The target is a CGNR zinc finger domain-containing protein from a Candidatus Dormibacteraeota bacterium.

Target sequence: MADDKAAPGRLALVQDFVNTAEWDEDRDDLATPEGLAAWLAGQGLPGERPDEDDVRRAVRLREAIRMLCVANNGGVLRDGDLDELNRAAESARLRPRFRSGGASELEPEAGGLEGALGRVVAAIHEAMAQGTWSRLKGCRNEACQYAFYDHTRNHAGAWCSMQSCGNREKARRFRSSRRDATPPET

Starting minibinder sequence: NFEALRRRKAVLRFKLRQLRKAKRELEKNNKNGEYDEELKEIEKMIEQVQKEIEEVKEKMAEAAKKQ

Modelled complex:
Amino acid sequence: MADDKAAPGRLALVQDFVNTAEWDEDRDDLATPEGLAAWLAGQGLPGERPDEDDVRRAVRLREAIRMLCVANNGGVLRDGDLDELNRAAESARLRPRFRSGGASELEPEAGGLEGALGRVVAAIHEAMAQGTWSRLKGCRNEACQYAFYDHTRNHAGAWCSMQSCGNREKARRFRSSRRDATPPET
Amino acid sequence: NFEALRRRKAVLRFKLRQLRKAKRELEKNNKNGEYDEELKEIEKMIEQVQKEIEEVKEKMAEAAKKQ
């Protein structure tokens, strides 16, 4: 059965945003204004024309959130990363909106990129209130730090993939396996 | 809806990462070509998953235009 590390609900937006970079694959979808525009369009925000300053702002927030995800996985919580969330919330002018049926949510008053980044931060705020935020983790492999959702009952998931990031044990078993082991499965 | 498409994209990306890392492990152990066929098969799987990811991204962009 496939090992699904996808985050639930609106937290999927946060996971998608953080995972626009794969450091261990040397990939960054947000490295250019065109890449940022494409990502925004795919999140329901078409027609944005970001510039290089916008890229730097988006990347700064993304990496702050990544480090908060790493903190959820036993890393150090940094006030500077929390400051980035607060700054993005302020720039977006997040406001509570109350709706019929007892529903409420944070919505950005700002449009454009600030509003889009605000929606990411609002999703984090909602996840904190619902108790799901702590399960969105950065992979413990420091060269990776890909964001994954820890579905384990004991909150002990540490790797974006045990098969992949835990493969040091598979390599060790392969080298020691001349007496009786079967080939590693991937 | 965007939520379902995001989750599907995430699942596909985790699968892609798993395949890429498995490919690298096979390449490291393929000193005499003993895993050449497995490498060809993994490459096909990687290409298929990449195609599926692009299809999801196109669906997300189409959904955005209708809002």
């Amino acid at each position: 059965m496939a090992d699904d590390k996808a985050a639930p609900g609106r937290l999927a937006l946060v996971q998608d945003f953080v995972n626009t970079a794969e450091w261990d694959e040397d990939r960054d979808d947000l490295a250019t204004p065109e890449g940022l525009a494409a990502w925004l369009a795919g999140q329901g925000l078409p027609g944005e024309r970001p510039d290089e300053d916008d890229v730097r702002r988006a990347v700064r927030l993304r990496e702050a959130i990544r480090m908060l995800c790493v903190a959820n996985n036993g890393g150090v919580l940094r006030d500077g990363d929390l400051d980035e969330l607060n700054r993005a919330a302020e720039s977006a002018r997040l406001r509570p909106r109350f709706r019929s049926g007892g529903a409420s949510e944070l919505e950005p008053e700002a449009g454009g990129l600030e509003g889009a980044l605000g929606r990411v931060v609002a999703a984090i705020h909602e996840a904190m209130a619902q108790g799901t935020w702590s399960r969105l983790k950065g992979c413990r492999n420091e060269a990776c730090q890909y964001a994954f959702y820890d579905h384990t009952r004991n909150h002990a998931g540490a790797w974006c993939s045990m098969q992949s990031c835990g493969n040091r044990e598979k390599a060790r078993r392969f080298r020691s396996s001349r007496r009786d082991a079967t080939p590693p499965e991937t | 809806n965007f939520e379902a498409l995001r989750r599907r994209k995430a699942v596909l990306r985790f699968k892609l990462r798993q395949l890429r890392k498995a490919k690298r492990e096979l390449e490291k152990n393929n000193k005499n070509g003993e895993y050449d066929e497995e490498l060809k098969e993994i490459e096909k799987m990687i290409e298929q998953v990449q195609k599926e990811i692009e299809e999801v991204k196109e669906k997300m962009a189409e959904a955005a235009k209708k809002q």

The structures and binding effects described here, however plausible, are computed rather than measured.

Does mutating R to L at position 17 and R to F at position 20, in the binder's first helix, weaken binding?

Prediction: No, binding is essentially unchanged, and the start remains the running best. Salt bridges to target E22 and D24 disappear, but L17 lies against target E22, Y146 and C160, and F20 against D24 and E25. The pose shifts and binder R13 pairs with target D16, so the gains may offset the losses.

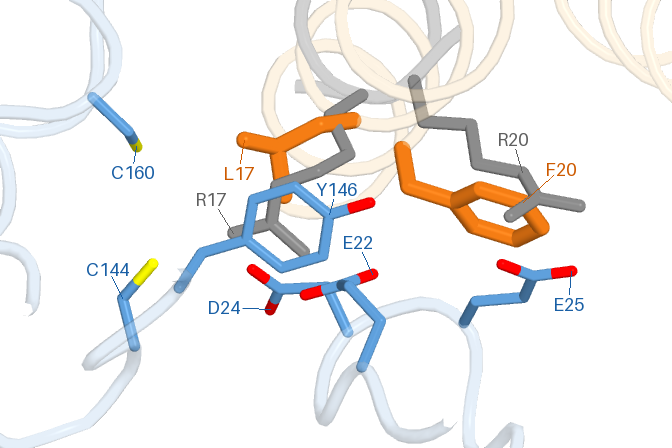
R to L at position 17 and R to F at position 20, with old side chains gray, new ones orange, and target residues including E22, D24 and Y146 blue. The close-ups each come from a single predicted structure, whose polar contacts are dashed; the description keeps to bonds found in a majority of the models.

Is the variant with Y to F at loop position 35 a poorer binder than the running best?

Prediction: No, an equivalent one, and it is not kept. Tyrosine only grazes target F174 and phenylalanine makes no lasting contact, suggesting that the hydroxyl contributes little.

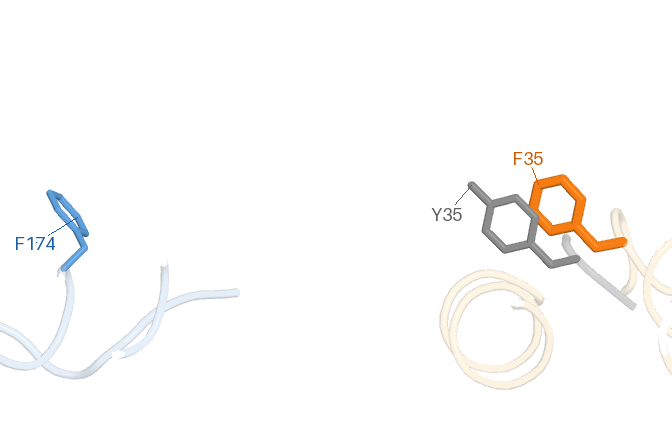
Y to F at position 35, with target F174.

What consequence does R to H at position 17 have for binding?

Prediction: Binding becomes far weaker, so R17 stays. Histidine still touches target E22 and Y146 and reaches C160, but a hydrogen bond to E22 replaces the salt bridges to E22 and D24. Short, polar and mostly neutral, it may offer neither arginine's charge pairing nor leucine's hydrophobic fit.

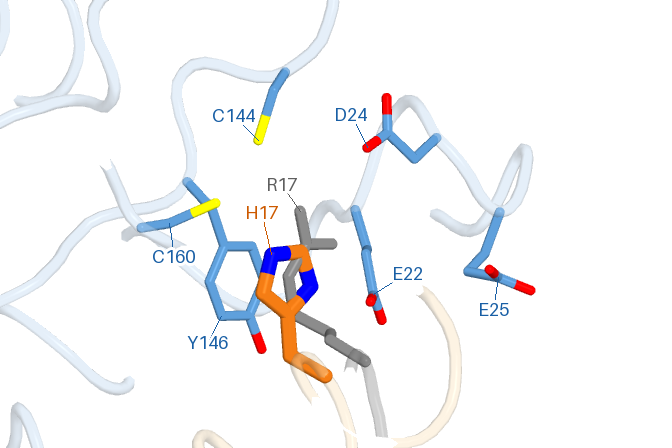
R to H at position 17, with target E22, D24 and Y146.

Is the binder improved by K to R at position 21, in the first helix?

Prediction: It appears not; little changes, and K21 stays. Arginine preserves the salt bridge to target D24, as its charge would suggest, while losing lysine's contact with S164.

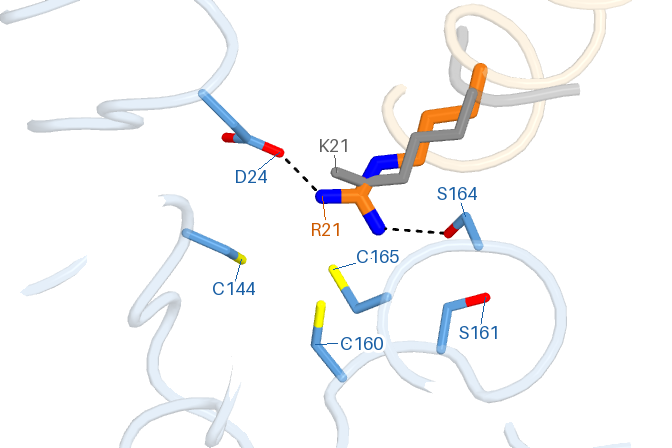
K to R at position 21, with target D24 and S164.

Is R to N at position 20, together with K to F at position 21, bad news for binding?

Prediction: No, it is neutral news, and the pair is set aside. Salt bridges to target E22 and D24 go. N20 merely brushes target E25, while F21 rests against target S164 and R168, perhaps compensating.

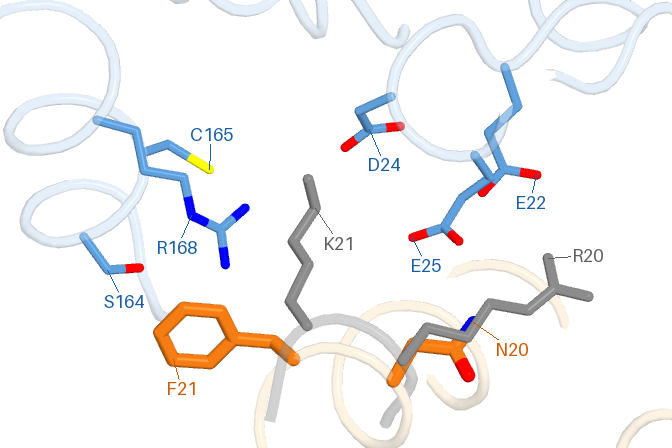
R to N at position 20 and K to F at position 21, with target E25, S164 and R168.

With K to F at position 21 and A to V at second-helix position 61, would you call the binder stronger or weaker?

Prediction: Stronger, and both mutations enter the running best. F21 gives up the salt bridge to target D24 and lies against Q163 and S164. V61 settles on target A41, where alanine only skimmed A41 and G42. Fuller packing may explain the gain, though neither mutation is tested alone.

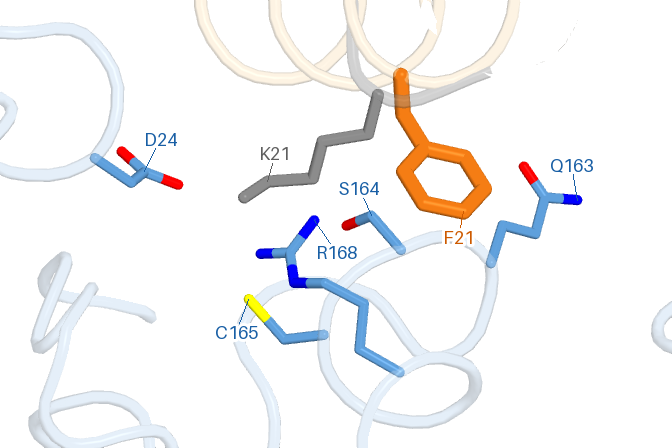
K to F at position 21, with target D24, Q163 and S164.

Do R to E at position 13 and R to Y at position 17, both in the first helix, weaken binding?

Prediction: Yes, greatly, and both are dropped. The arginines had formed salt bridges, R13 with target D29 and R17 with target E22 and D24. The variant cannot be placed reliably, so a charge mismatch with this acidic patch is only an inference.

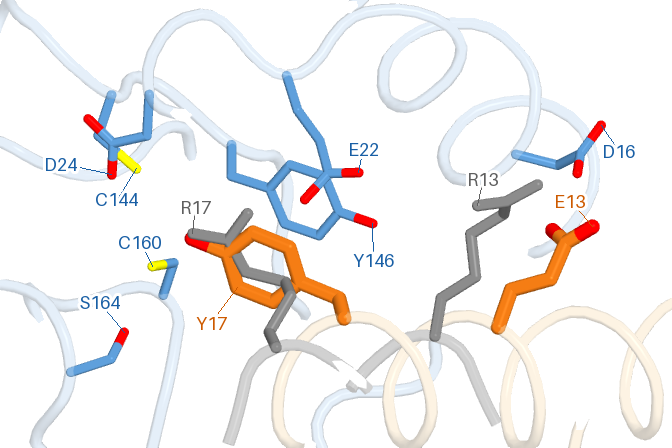
R to E at position 13 and R to Y at position 17, with target D16, E22 and D24.

Is the first-helix variant with E to L at position 3 and K to E at position 9 a poorer binder than the running best?

Prediction: Yes, a far poorer one, and it is discarded. Position 3 loosens its contact with target G9, and position 9 loses its salt bridge to target D16, which pairs with binder R6 instead. Repulsion between the new glutamate and D16 is plausible, but either mutation could contribute.

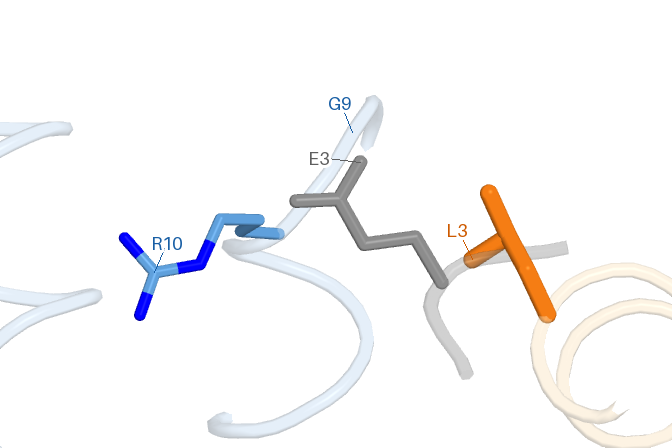
E to L at position 3, with target G9 and R10.

What does F to L at position 2, near the start of the first helix, do to binding?

Prediction: Binding becomes stronger, and L2 is carried forward. Both side chains scarcely reach target G42. Elsewhere, binder R20 loses its salt bridge to target E22, and binder A64 leaves target G44. These contacts do not explain the gain.

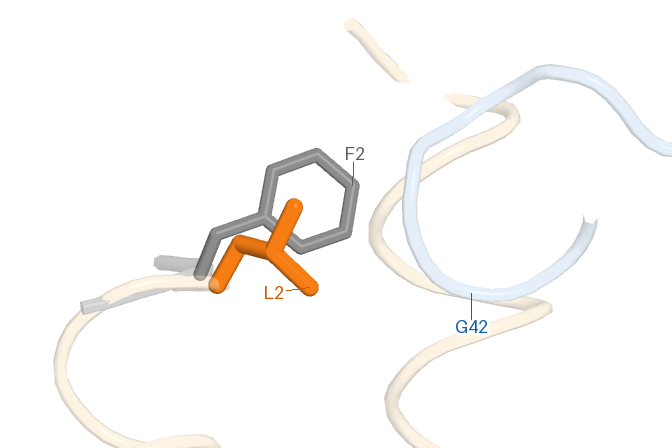
F to L at position 2, with target G42.

Is the binder improved by V to I at position 11, in the first helix?

Prediction: It appears not; binding is similar, and V11 stays. Valine grazes target A6, and the larger isoleucine adds only a glancing touch on D4, probably too little to matter.

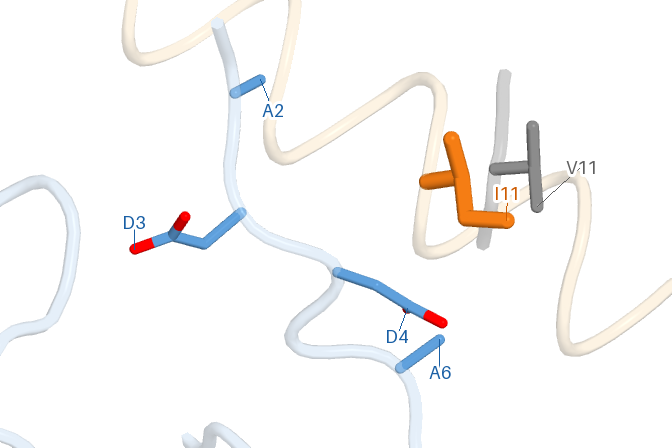
V to I at position 11, with target D4 and A6.

Are R to E at position 17 and Q to E at neighboring position 18 bad news for binding?

Prediction: Yes, binding suffers badly, and neither is kept. R17 had paired with target E22 and D24, while Q18 hardly met target Q163. No trustworthy bound arrangement emerges, possibly because the added acids repel the target's own.

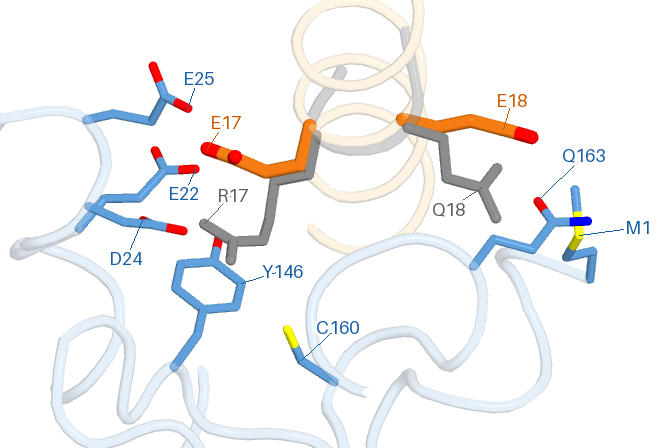
R to E at position 17 and Q to E at position 18, overlaid on the earlier design's pose, with target E22, D24 and Q163.

With K to Q at position 9 and F to W at position 14, both in the first helix, would you expect a stronger or weaker binder?

Prediction: Weaker, so the running best stands. The salt bridge to target D16 becomes a hydrogen bond. W14 retains contact with target K5 and Y146 but loses F148, and binder F21 leaves target Q163. The lost charge, the bulkier ring or both may be responsible.

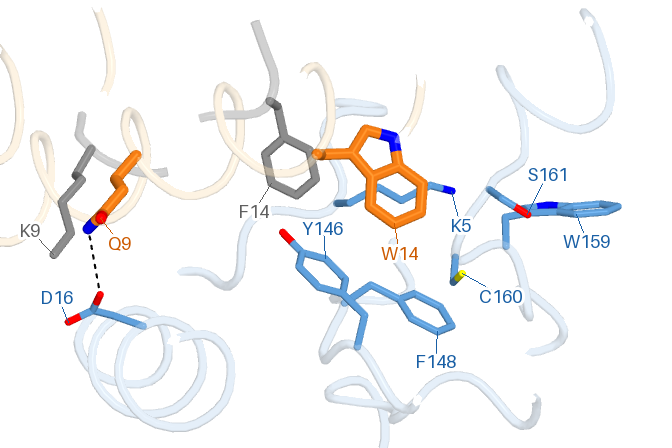
K to Q at position 9 and F to W at position 14, with target K5, D16, Y146 and F148.

Does A to I at position 10, in the first helix, make this a weaker binder?

Prediction: No, binding is about the same, and A10 stays. Isoleucine keeps alanine's contact with target A6 and extends to A12, Q15 and D16. There seems to be room here, but filling it brings no clear benefit.

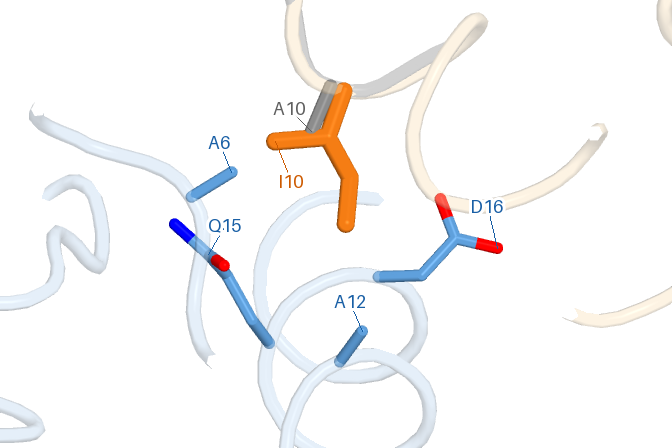
A to I at position 10, with target A6, A12, Q15 and D16.

Is the variant with R to N at position 20 and F to H at position 21 poorer than the running best?

Prediction: No, it is equivalent, and it is not adopted. N20 touches target E25 without arginine's salt bridge. H21 trades packing against target Q163 and S164 for a hydrogen bond to S164, suggesting that this polar surface accepts either interaction.

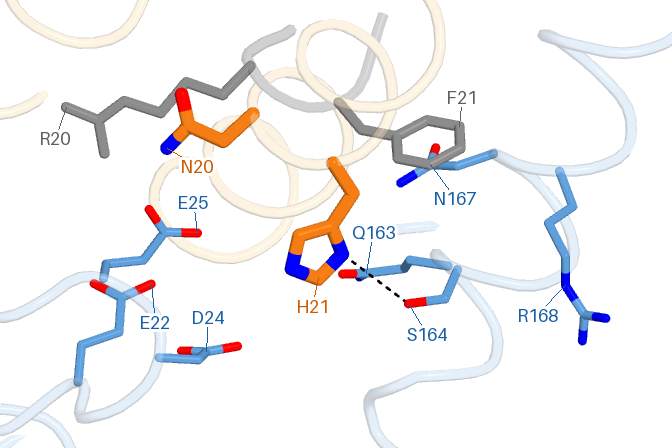
R to N at position 20 and F to H at position 21, with target E25, Q163 and S164.

What consequence does R to H at position 17 have in the current running best?

Prediction: Binding again becomes far weaker, and R17 is retained. Histidine hydrogen-bonds to target E22 and touches C160, but the salt bridges to E22 and D24 and the Y146 contact vanish. A new hydrogen bond from binder Q18 to target S161 apparently cannot compensate.

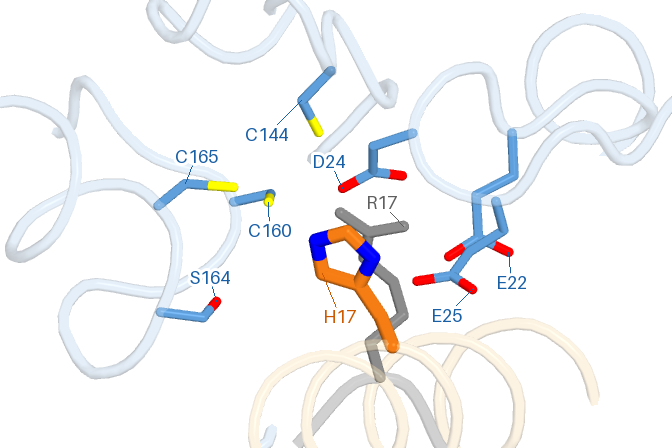
R to H at position 17, with target E22, D24 and C160.

Is the binder improved by M to L at position 60, in the second helix?

Prediction: It appears not; binding holds level, and M60 stays. Methionine skims target D16, G42 and Q43, and leucine only G42, so this hydrophobic exchange seems peripheral.

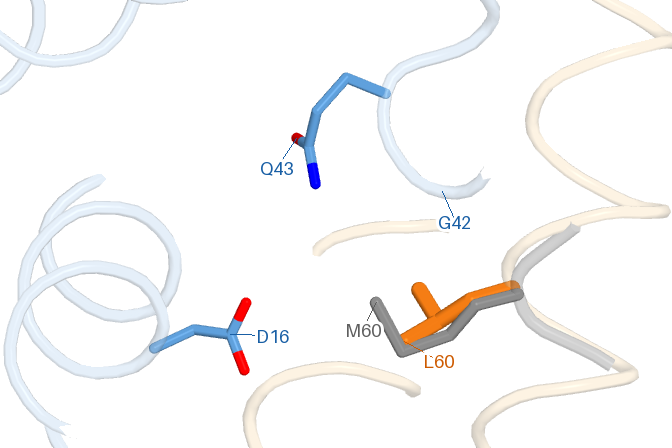
M to L at position 60, with target D16, G42 and Q43.

Is V to I at position 61 bad news for binding?

Prediction: No, it is neutral, and V61 stays. Both branched side chains sit against target A41, so the extra carbon seems to add little. Binder R20 loses its salt bridge to target E25 without evident cost.

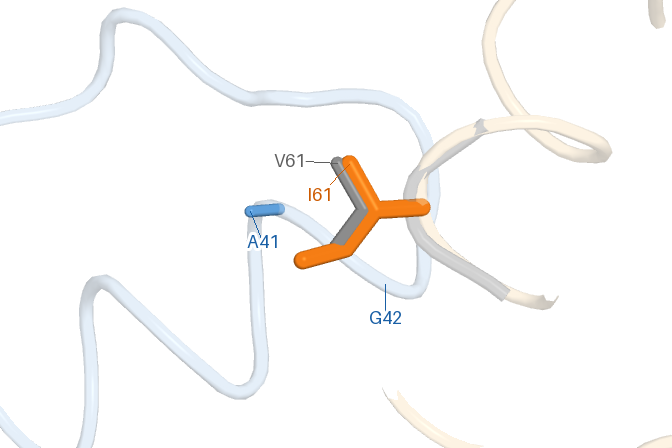
V to I at position 61, with target A41 and G42.

The overall best carries F to L at position 2, K to F at position 21 and A to V at position 61, and is predicted to bind far better than the start.

Final sequence: NLEALRRRKAVLRFKLRQLRFAKRELEKNNKNGEYDEELKEIEKMIEQVQKEIEEVKEKMVEAAKKQ

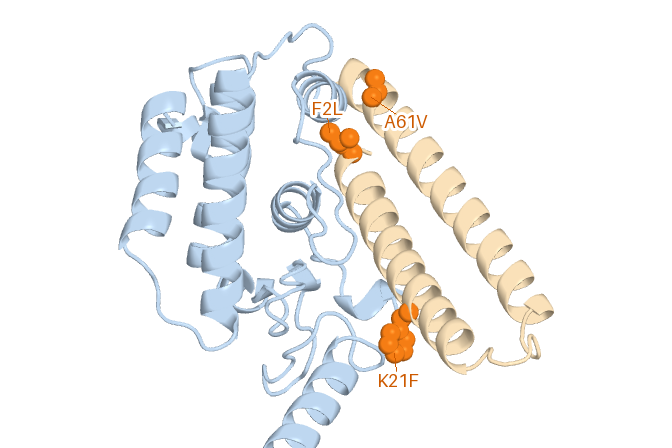
The final complex, with the target pale blue, the binder pale orange and side chains that differ from the start as orange spheres.

The predictions favor a first helix that presents positive side chains to the target's acids: K9 to D16, and especially R17 to E22 and D24. They also favor binder F14 against target K5, Y146 and F148, and F21 on target Q163 and S164 combined with V61 on target A41. Leucine is preferred over phenylalanine at position 2, for unclear reasons. Binder E3, R6 and R24 meet target G9, Q43 and E25 respectively, though their individual worth is untested, while positions 10 and 20 appear tolerant.

The predictions disfavor histidine at position 17, although leucine is tolerated there alongside F20. Judging only from paired mutations, they also discourage acids at binder positions 9, 13 and 17, and Q9 combined with W14.